The target is Protein LURP-one-related 7 from Arabidopsis thaliana. The binding site spans strands, loops and part of a helix, and mixes hydrophobic side chains with many lysines and arginines.

Target sequence: MADSETPYHPDPEDLRRIPVDLFASKKLPGLSSGDLGFADSSEHLVFILRKSSSSLKSLLDSSGVPLFSISRLHNGVWELHKGDVEKRKDLVLTVKRTSKRFSKTESEVSFAGESSENLVIKGVPFQKSCTIYSQDSIVAQTSLMYKLRQIYVGRSKFRLTIFPGSIDHSLVVAMVAIFLQG

Starting nanobody (VHH): ELQLVESGGGLVQAGGSLTVSCAASGRTFDDYAIAWSRQAPGKERELVAGITNGGGTYYADTVRGRFTISRDNAKNTLYLQMNSLKPEDTAMYYCAADQMWGVWYGDFKYWGQGTQVTVSG

The two are predicted to dock like this:
Amino acid sequence: MADSETPYHPDPEDLRRIPVDLFASKKLPGLSSGDLGFADSSEHLVFILRKSSSSLKSLLDSSGVPLFSISRLHNGVWELHKGDVEKRKDLVLTVKRTSKRFSKTESEVSFAGESSENLVIKGVPFQKSCTIYSQDSIVAQTSLMYKLRQIYVGRSKFRLTIFPGSIDHSLVVAMVAIFLQG
Amino acid sequence: ELQLVESGGGLVQAGGSLTVSCAASGRTFDDYAIAWSRQAPGKERELVAGITNGGGTYYADTVRGRFTISRDNAKNTLYLQMNSLKPEDTAMYYCAADQMWGVWYGDFKYWGQGTQVTVSG
Repeated sequence: MADSETPYHPDPEDLRRIPVDLFASKKLPGLSSGDLGFADSSEHLVFILRKSSSSLKSLLDSSGVPLFSISRLHNGVWELHKGDVEKRKDLVLTVKRTSKRFSKTESEVSFAGESSENLVIKGVPFQKSCTIYSQDSIVAQTSLMYKLRQIYVGRSKFRLTIFPGSIDHSLVVAMVAIFLQG
Repeated sequence: ELQLVESGGGLVQAGGSLTVSCAASGRTFDDYAIAWSRQAPGKERELVAGITNGGGTYYADTVRGRFTISRDNAKNTLYLQMNSLKPEDTAMYYCAADQMWGVWYGDFKYWGQGTQVTVSG
């Protein structure tokens, strides 16, 4: 029978859900200095991105428990591993830049193991512009909260919208964190 | 503490070229997103070009195709090559850096004192 290469599509239960917004900011209640926080609309932390060294960062849950470590190889490929930076577990995915023209960047996400589905990330990292695609479907997209300088000058926030689907939100946040670094 | 010092500004005729430099001291650039911003008299500060710690570049539409940003981590120095200069490029040019990714909205932690670029004609 036809191998349906169906793109990511949500289960019926997911179709009844609305997209989830997270707000990335360097200044949030409960956030330590130097961290980047991802919070819900009530400013409650959901994920924390923390620098462990010049080449190694951690994605933590709201309680500070390490979920993933993020590292960049010398060849420019990024790796995501389970667990904290000191005791890294299995490789989860890699992110590799596939195109760069002026300000625009494309990257490909490859999951470890037997997954055949790669994701594509497109955007302008320096401007916090990022859209994650699963084939024809958008998995997640950043948007700037700053549309006019006079409204939001001096704020370091952007919104990450995660559309209903099967990809874990922590993986989406990790992929965004990787892409926006470069 | 990272410190940034710009140099290479000056007076240049329209259509000319100029390179400005930013030397870092106290710490190395290799973990920083680094940018050039400019401010003309009576105008708001404008992000001109940037380069992430991963090497991704950004250029404002007003300078795309004319300016090139580069970094030399061995020399701990950032460069902006400016070609086909116009009077509208006249501004104080500032080097800025931050370890945090996503350094948009002028939220850089470290800034230099600036170097003046004046384009006549």

Numbering is sequential along each chain and follows no antibody scheme. All structures and binding effects here came from computation, not experiment.

In the starting design, Asp31 in the binder's CDR1 paired with target Lys51 and Lys57, while CDR2 lay against target Phe126 and Gln181. In CDR3, Trp101 rested on target Leu36 and Leu49, and Asp98 and Asp107 paired with target Lys26. Each variant was compared with the reference, meaning the best design up to that point.

## Variant 1: N53V+W101F

N53V+W101F left predicted affinity about the same and was not kept. Binder Phe101 retained the tryptophan's contacts with target Leu36, Leu49 and Gln181, adding Ala177 and Leu180. In CDR2, Val53 made a backbone hydrogen bond to target Gln181, which the asparagine had only grazed. Neighboring hydrogen bonds to target Arg97 and Lys100 disappeared, perhaps offsetting these gains.

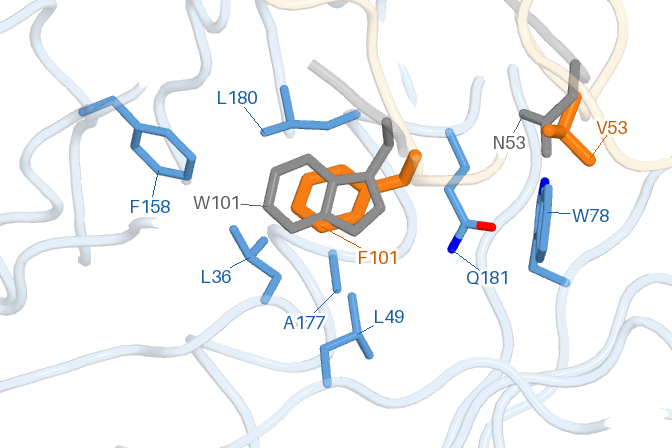
W101F and N53V with target Leu36, Leu49, Leu180 and Gln181; old side chains are gray, new ones orange and target residues blue. Here and below, any dashes link polar atoms that lie close in one sampled model; the text counts only contacts that most of the models share.

## Variant 2: G56Y+T57Q+Y105M

Predicted affinity was lower with G56Y+T57Q+Y105M. In the reference, binder Thr57 hydrogen-bonded to the backbone of target Phe102, while binder Gly56 and Tyr105 made only marginal contact. The variant could not be placed reliably on the target, so its contacts offered no explanation.

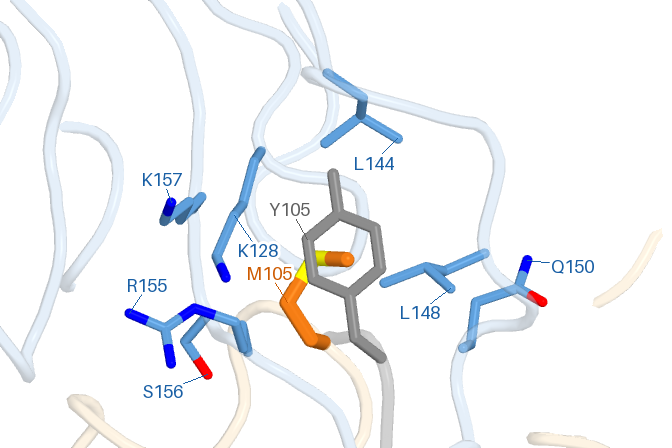
Y105M with target Lys128, Arg155, Ser156 and Lys157.

## Variant 3: G56A+W101F+V103E

G56A+W101F+V103E increased predicted affinity and became the reference. Binder Ala56 and nearby Thr52 now rested against target Pro125, and binder Phe101 added contact with target Leu180. Binder residue 103 traded target Phe126 for Ser156. W101F had brought no net gain alongside N53V, which hints that the other edits mattered, but none was tested alone.

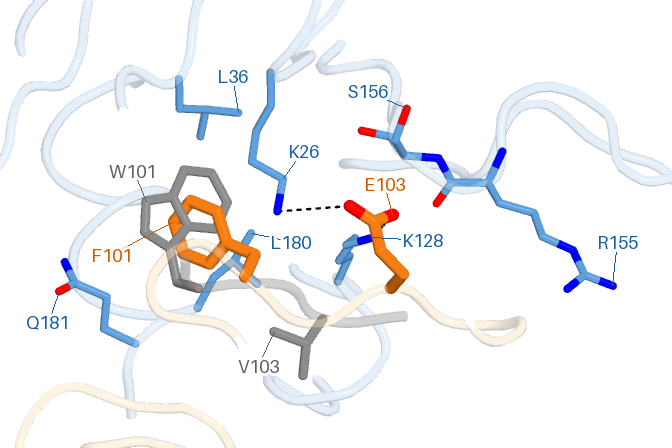
W101F and V103E with target Leu36, Ser156, Leu180 and Gln181.

## Variant 4: G50A+A56G+F101W

With G50A+A56G+F101W, predicted affinity decreased sharply. Two edits undid binder Ala56 and Phe101, which had touched target Pro125 and Leu180, respectively. The third added a methyl group where Gly50 in CDR2 had just brushed target Phe126. Crowding there is plausible, but no dependable complex emerged, and the reversions may have contributed.

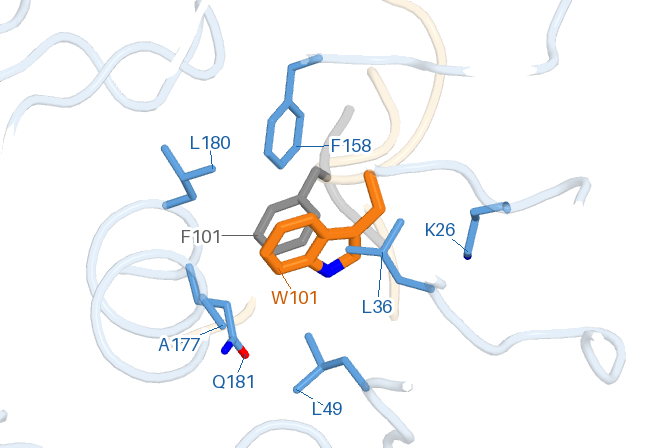
F101W with target Leu36, Leu49, Phe158 and Leu180.

## Variant 5: G50N+A56G+F101W

G50N+A56G+F101W was also expected to hurt badly. The same reversions came with a larger, polar residue at binder position 50, and the binding geometry was again uncertain. This fits a need for glycine beside target Phe126, without separating that effect from the reversions.

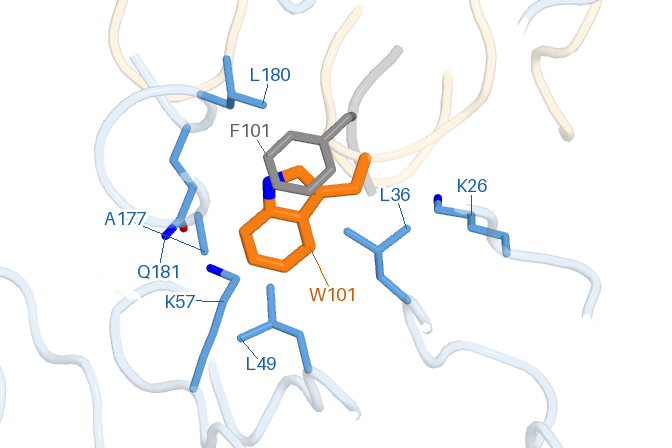
F101W with target Leu36, Leu49, Ala177 and Gln181.

## Variant 6: K109N

K109N alone gave lower predicted affinity. Neither lysine nor asparagine at this position, near the end of CDR3, touched the target consistently. Elsewhere, binder Thr52 lost target Pro125 while binder Asp31 gained hydrogen bonds, so the contacts did not clearly explain the decrease.

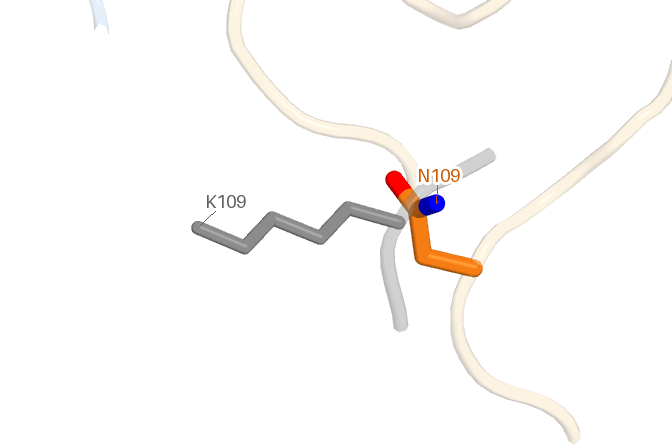
K109N, with no target residue near enough to be shown.

## Variant 7: K109D

K109D was expected to help, and it was carried forward. Binder Asp109 formed a salt bridge with target Lys26, where the lysine had had no steady partner. Binder Glu103 also gained a backbone hydrogen bond to target Phe126. Since the similarly sized asparagine had been unfavorable, the benefit probably came from adding a negative charge rather than just removing a positive one.

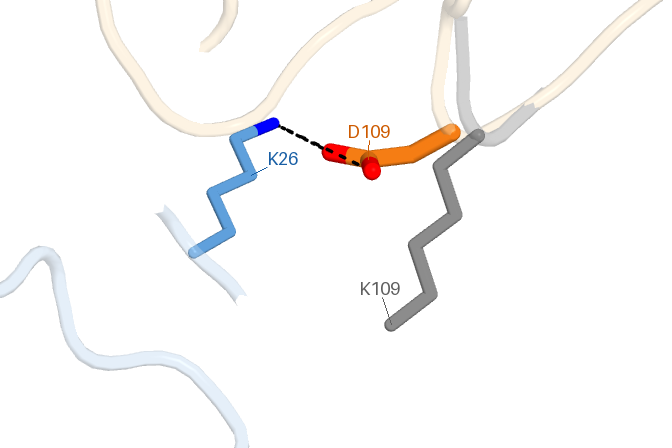
K109D with target Lys26.

## Variant 8: M100S

Predicted affinity was much lower after M100S. Met100 in CDR3 had lain against target Leu36, Leu49 and Lys57, whereas serine contacted only Lys26. The short polar side chain likely left the leucines poorly covered. Next door, binder Phe101 also lost target Leu180.

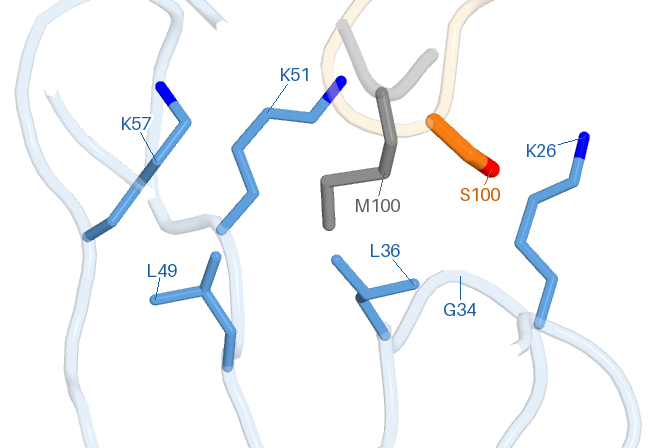
M100S with target Lys26, Leu36, Leu49 and Lys57.

## Variant 9: M100Q

M100Q decreased predicted affinity too, though less severely. Binder Gln100 kept the methionine's contact with target Leu36 and hydrogen-bonded to target Lys57 and the backbones of Gly34 and Leu49. However, the packing against Leu49 and Lys57 was gone. An amide must shed water to make such bonds, so they may not have repaid the lost hydrophobic contact.

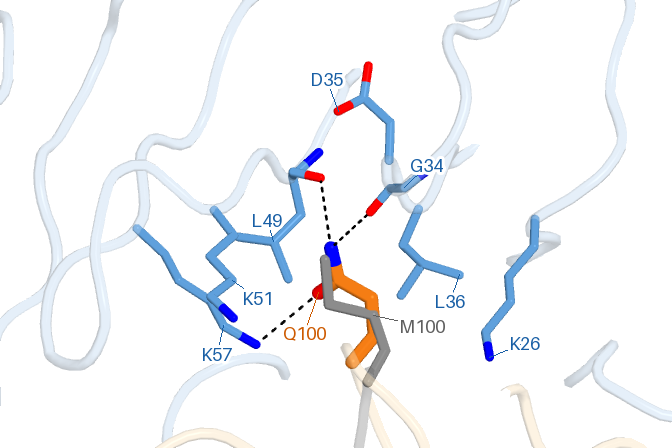
M100Q with target Gly34, Leu36, Leu49 and Lys57.

## Variant 10: Y105D

Y105D was expected to hurt and was not kept. Tyr105 in CDR3 had leaned on target Arg155, while aspartate formed a salt bridge with target Lys147 instead. Binder Ala35 and Glu103 also lost interactions with target Phe126. Even on this basic surface, a new charge pair apparently could not replace the aromatic ring.

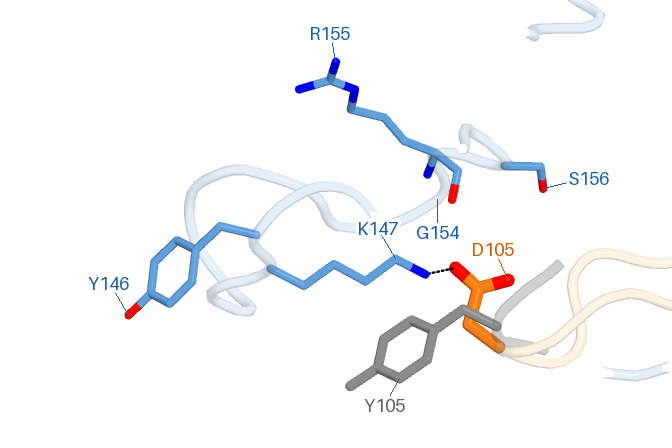
Y105D with target Tyr146, Lys147 and Arg155.

## Variant 11: M100W

Predicted affinity was higher with M100W, making this the new reference. Binder Trp100 kept the methionine's contacts with target Leu36, Leu49 and Lys57 and extended to Lys26, Asp35, Arg50 and Lys51. It also hydrogen-bonded to the backbone of target Gly34. The order of tryptophan, methionine, glutamine and serine suggests that this spot rewards a large nonpolar surface, which the indole ring supplies along with a hydrogen-bond donor.

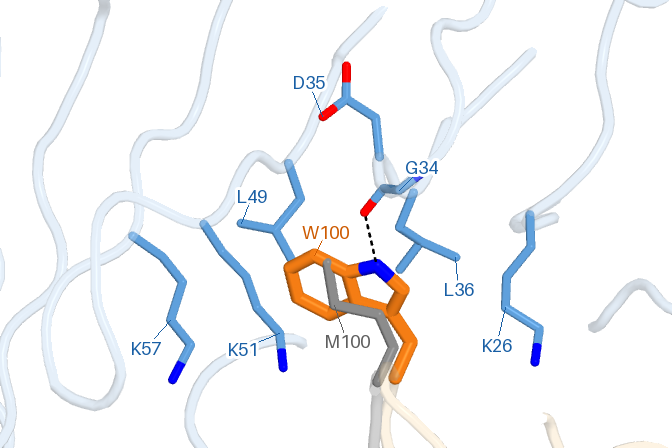
M100W with target Gly34, Leu36, Leu49, Lys51 and Lys57.

## Variant 12: T52V+F101Y+Y105I

T52V+F101Y+Y105I caused a large decrease in predicted affinity. Binder Val52 still touched target Pro125 and Phe126 but, lacking a hydroxyl, lost the threonine's hydrogen bond to the target Gln181 backbone. Binder Tyr101 gave up target Ala177 and Gln181 and picked up Lys128.

In the reference, binder Tyr105 had settled against target Met145, Ser156 and Lys157, hydrogen-bonding to the backbones of Met145 and Lys157. Isoleucine touched only target Arg149. Any of these losses could have mattered.

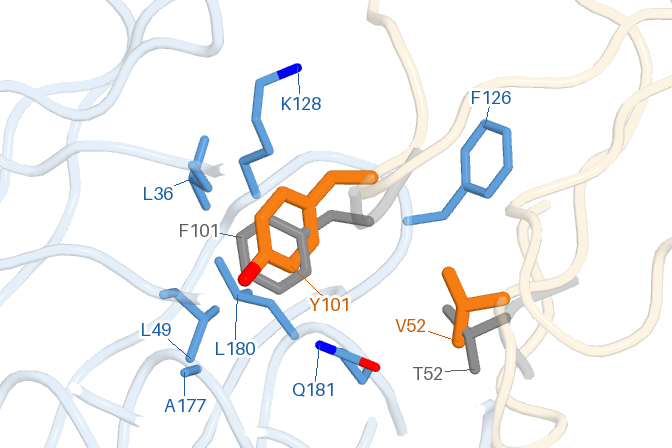
F101Y and T52V with target Leu36, Phe126, Lys128 and Gln181.

## Variant 13: D31E+G54N+T57M

For D31E+G54N+T57M, predicted affinity was lower. Binder Glu31 kept the charge but lost the salt bridges to target Lys51 and Lys57, suggesting that side-chain length matters there. Binder Met57 lost the hydrogen bond to the target Phe102 backbone. Binder Asn54 preserved the glycine's backbone bonds and added contacts with target Arg72, Trp78 and Gly182, but its own effect could not be separated from the others.

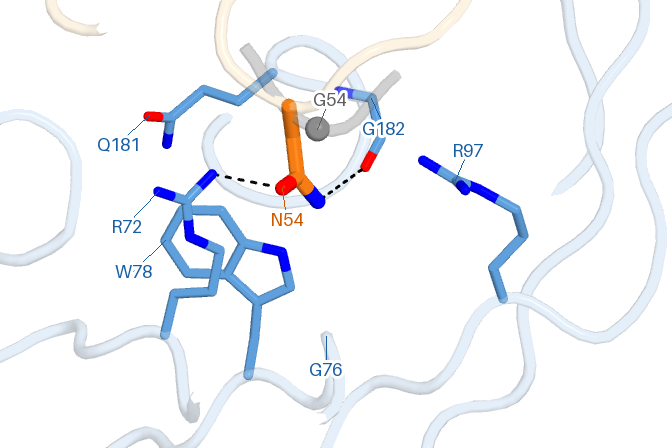
G54N with target Arg72, Trp78, Arg97 and Gly182.

## Variant 14: D31S

D31S decreased predicted affinity, leaving the reference unchanged. Binder Ser31 retained the backbone hydrogen bond to target Lys51 and the contact with Ser54, but not the salt bridges to Lys51 and Lys57. The missing charge is the simplest explanation, although some CDR3 contacts shifted as well.

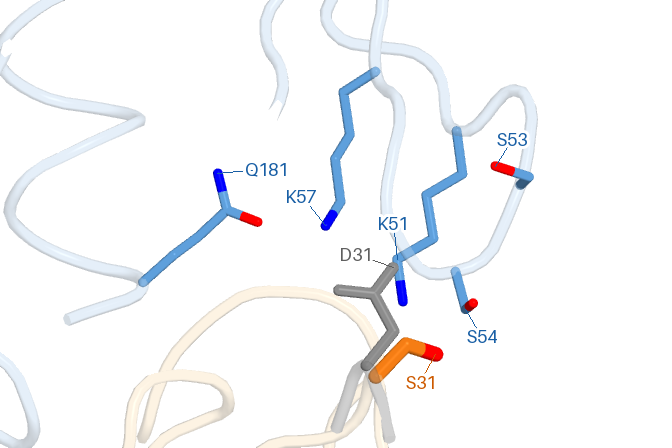
D31S with target Lys51, Ser54 and Lys57.

## The best design and what the predictions favor

Variant 11 was the best overall, carrying G56A+M100W+W101F+V103E+K109D. Its predicted affinity was far higher than that of the starting design, and its interface was modelled with confidence.

Final sequence: ELQLVESGGGLVQAGGSLTVSCAASGRTFDDYAIAWSRQAPGKERELVAGITNGGATYYADTVRGRFTISRDNAKNTLYLQMNSLKPEDTAMYYCAADQWFGEWYGDFDYWGQGTQVTVSG

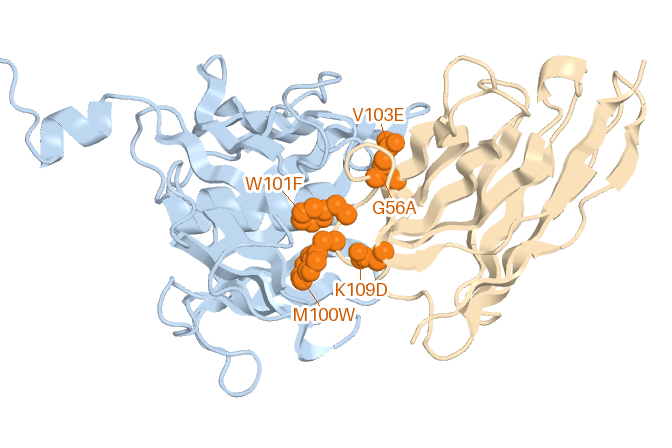
The whole final complex, with the target pale blue, the binder pale orange and side chains that differ from the start as orange spheres.

The clearest lessons came from single edits. The predictions favored a large hydrophobic residue at binder position 100, with tryptophan the best tried, over target Leu36 and Leu49. They also favored aspartate at binder position 109, facing target Lys26, and at binder position 31, facing target Lys51 and Lys57. At binder position 105, tyrosine was preferred to aspartate.

The combined edits gave more tentative support to binder Phe101 against the target helix, small residues at binder positions 50 and 56, and binder Thr52 and Thr57 for their hydrogen bonds to the target backbone. Binder Glu103 was retained but never tested alone. Binder Leu47, Tyr58 and Phe108 surrounded target Phe126, and binder Trp104 made broad contact, though none of these was varied.

The predictions argued against serine or glutamine at binder position 100, against removing the charge at 31 or 109, and against trading good packing for extra hydrogen bonds or a salt bridge.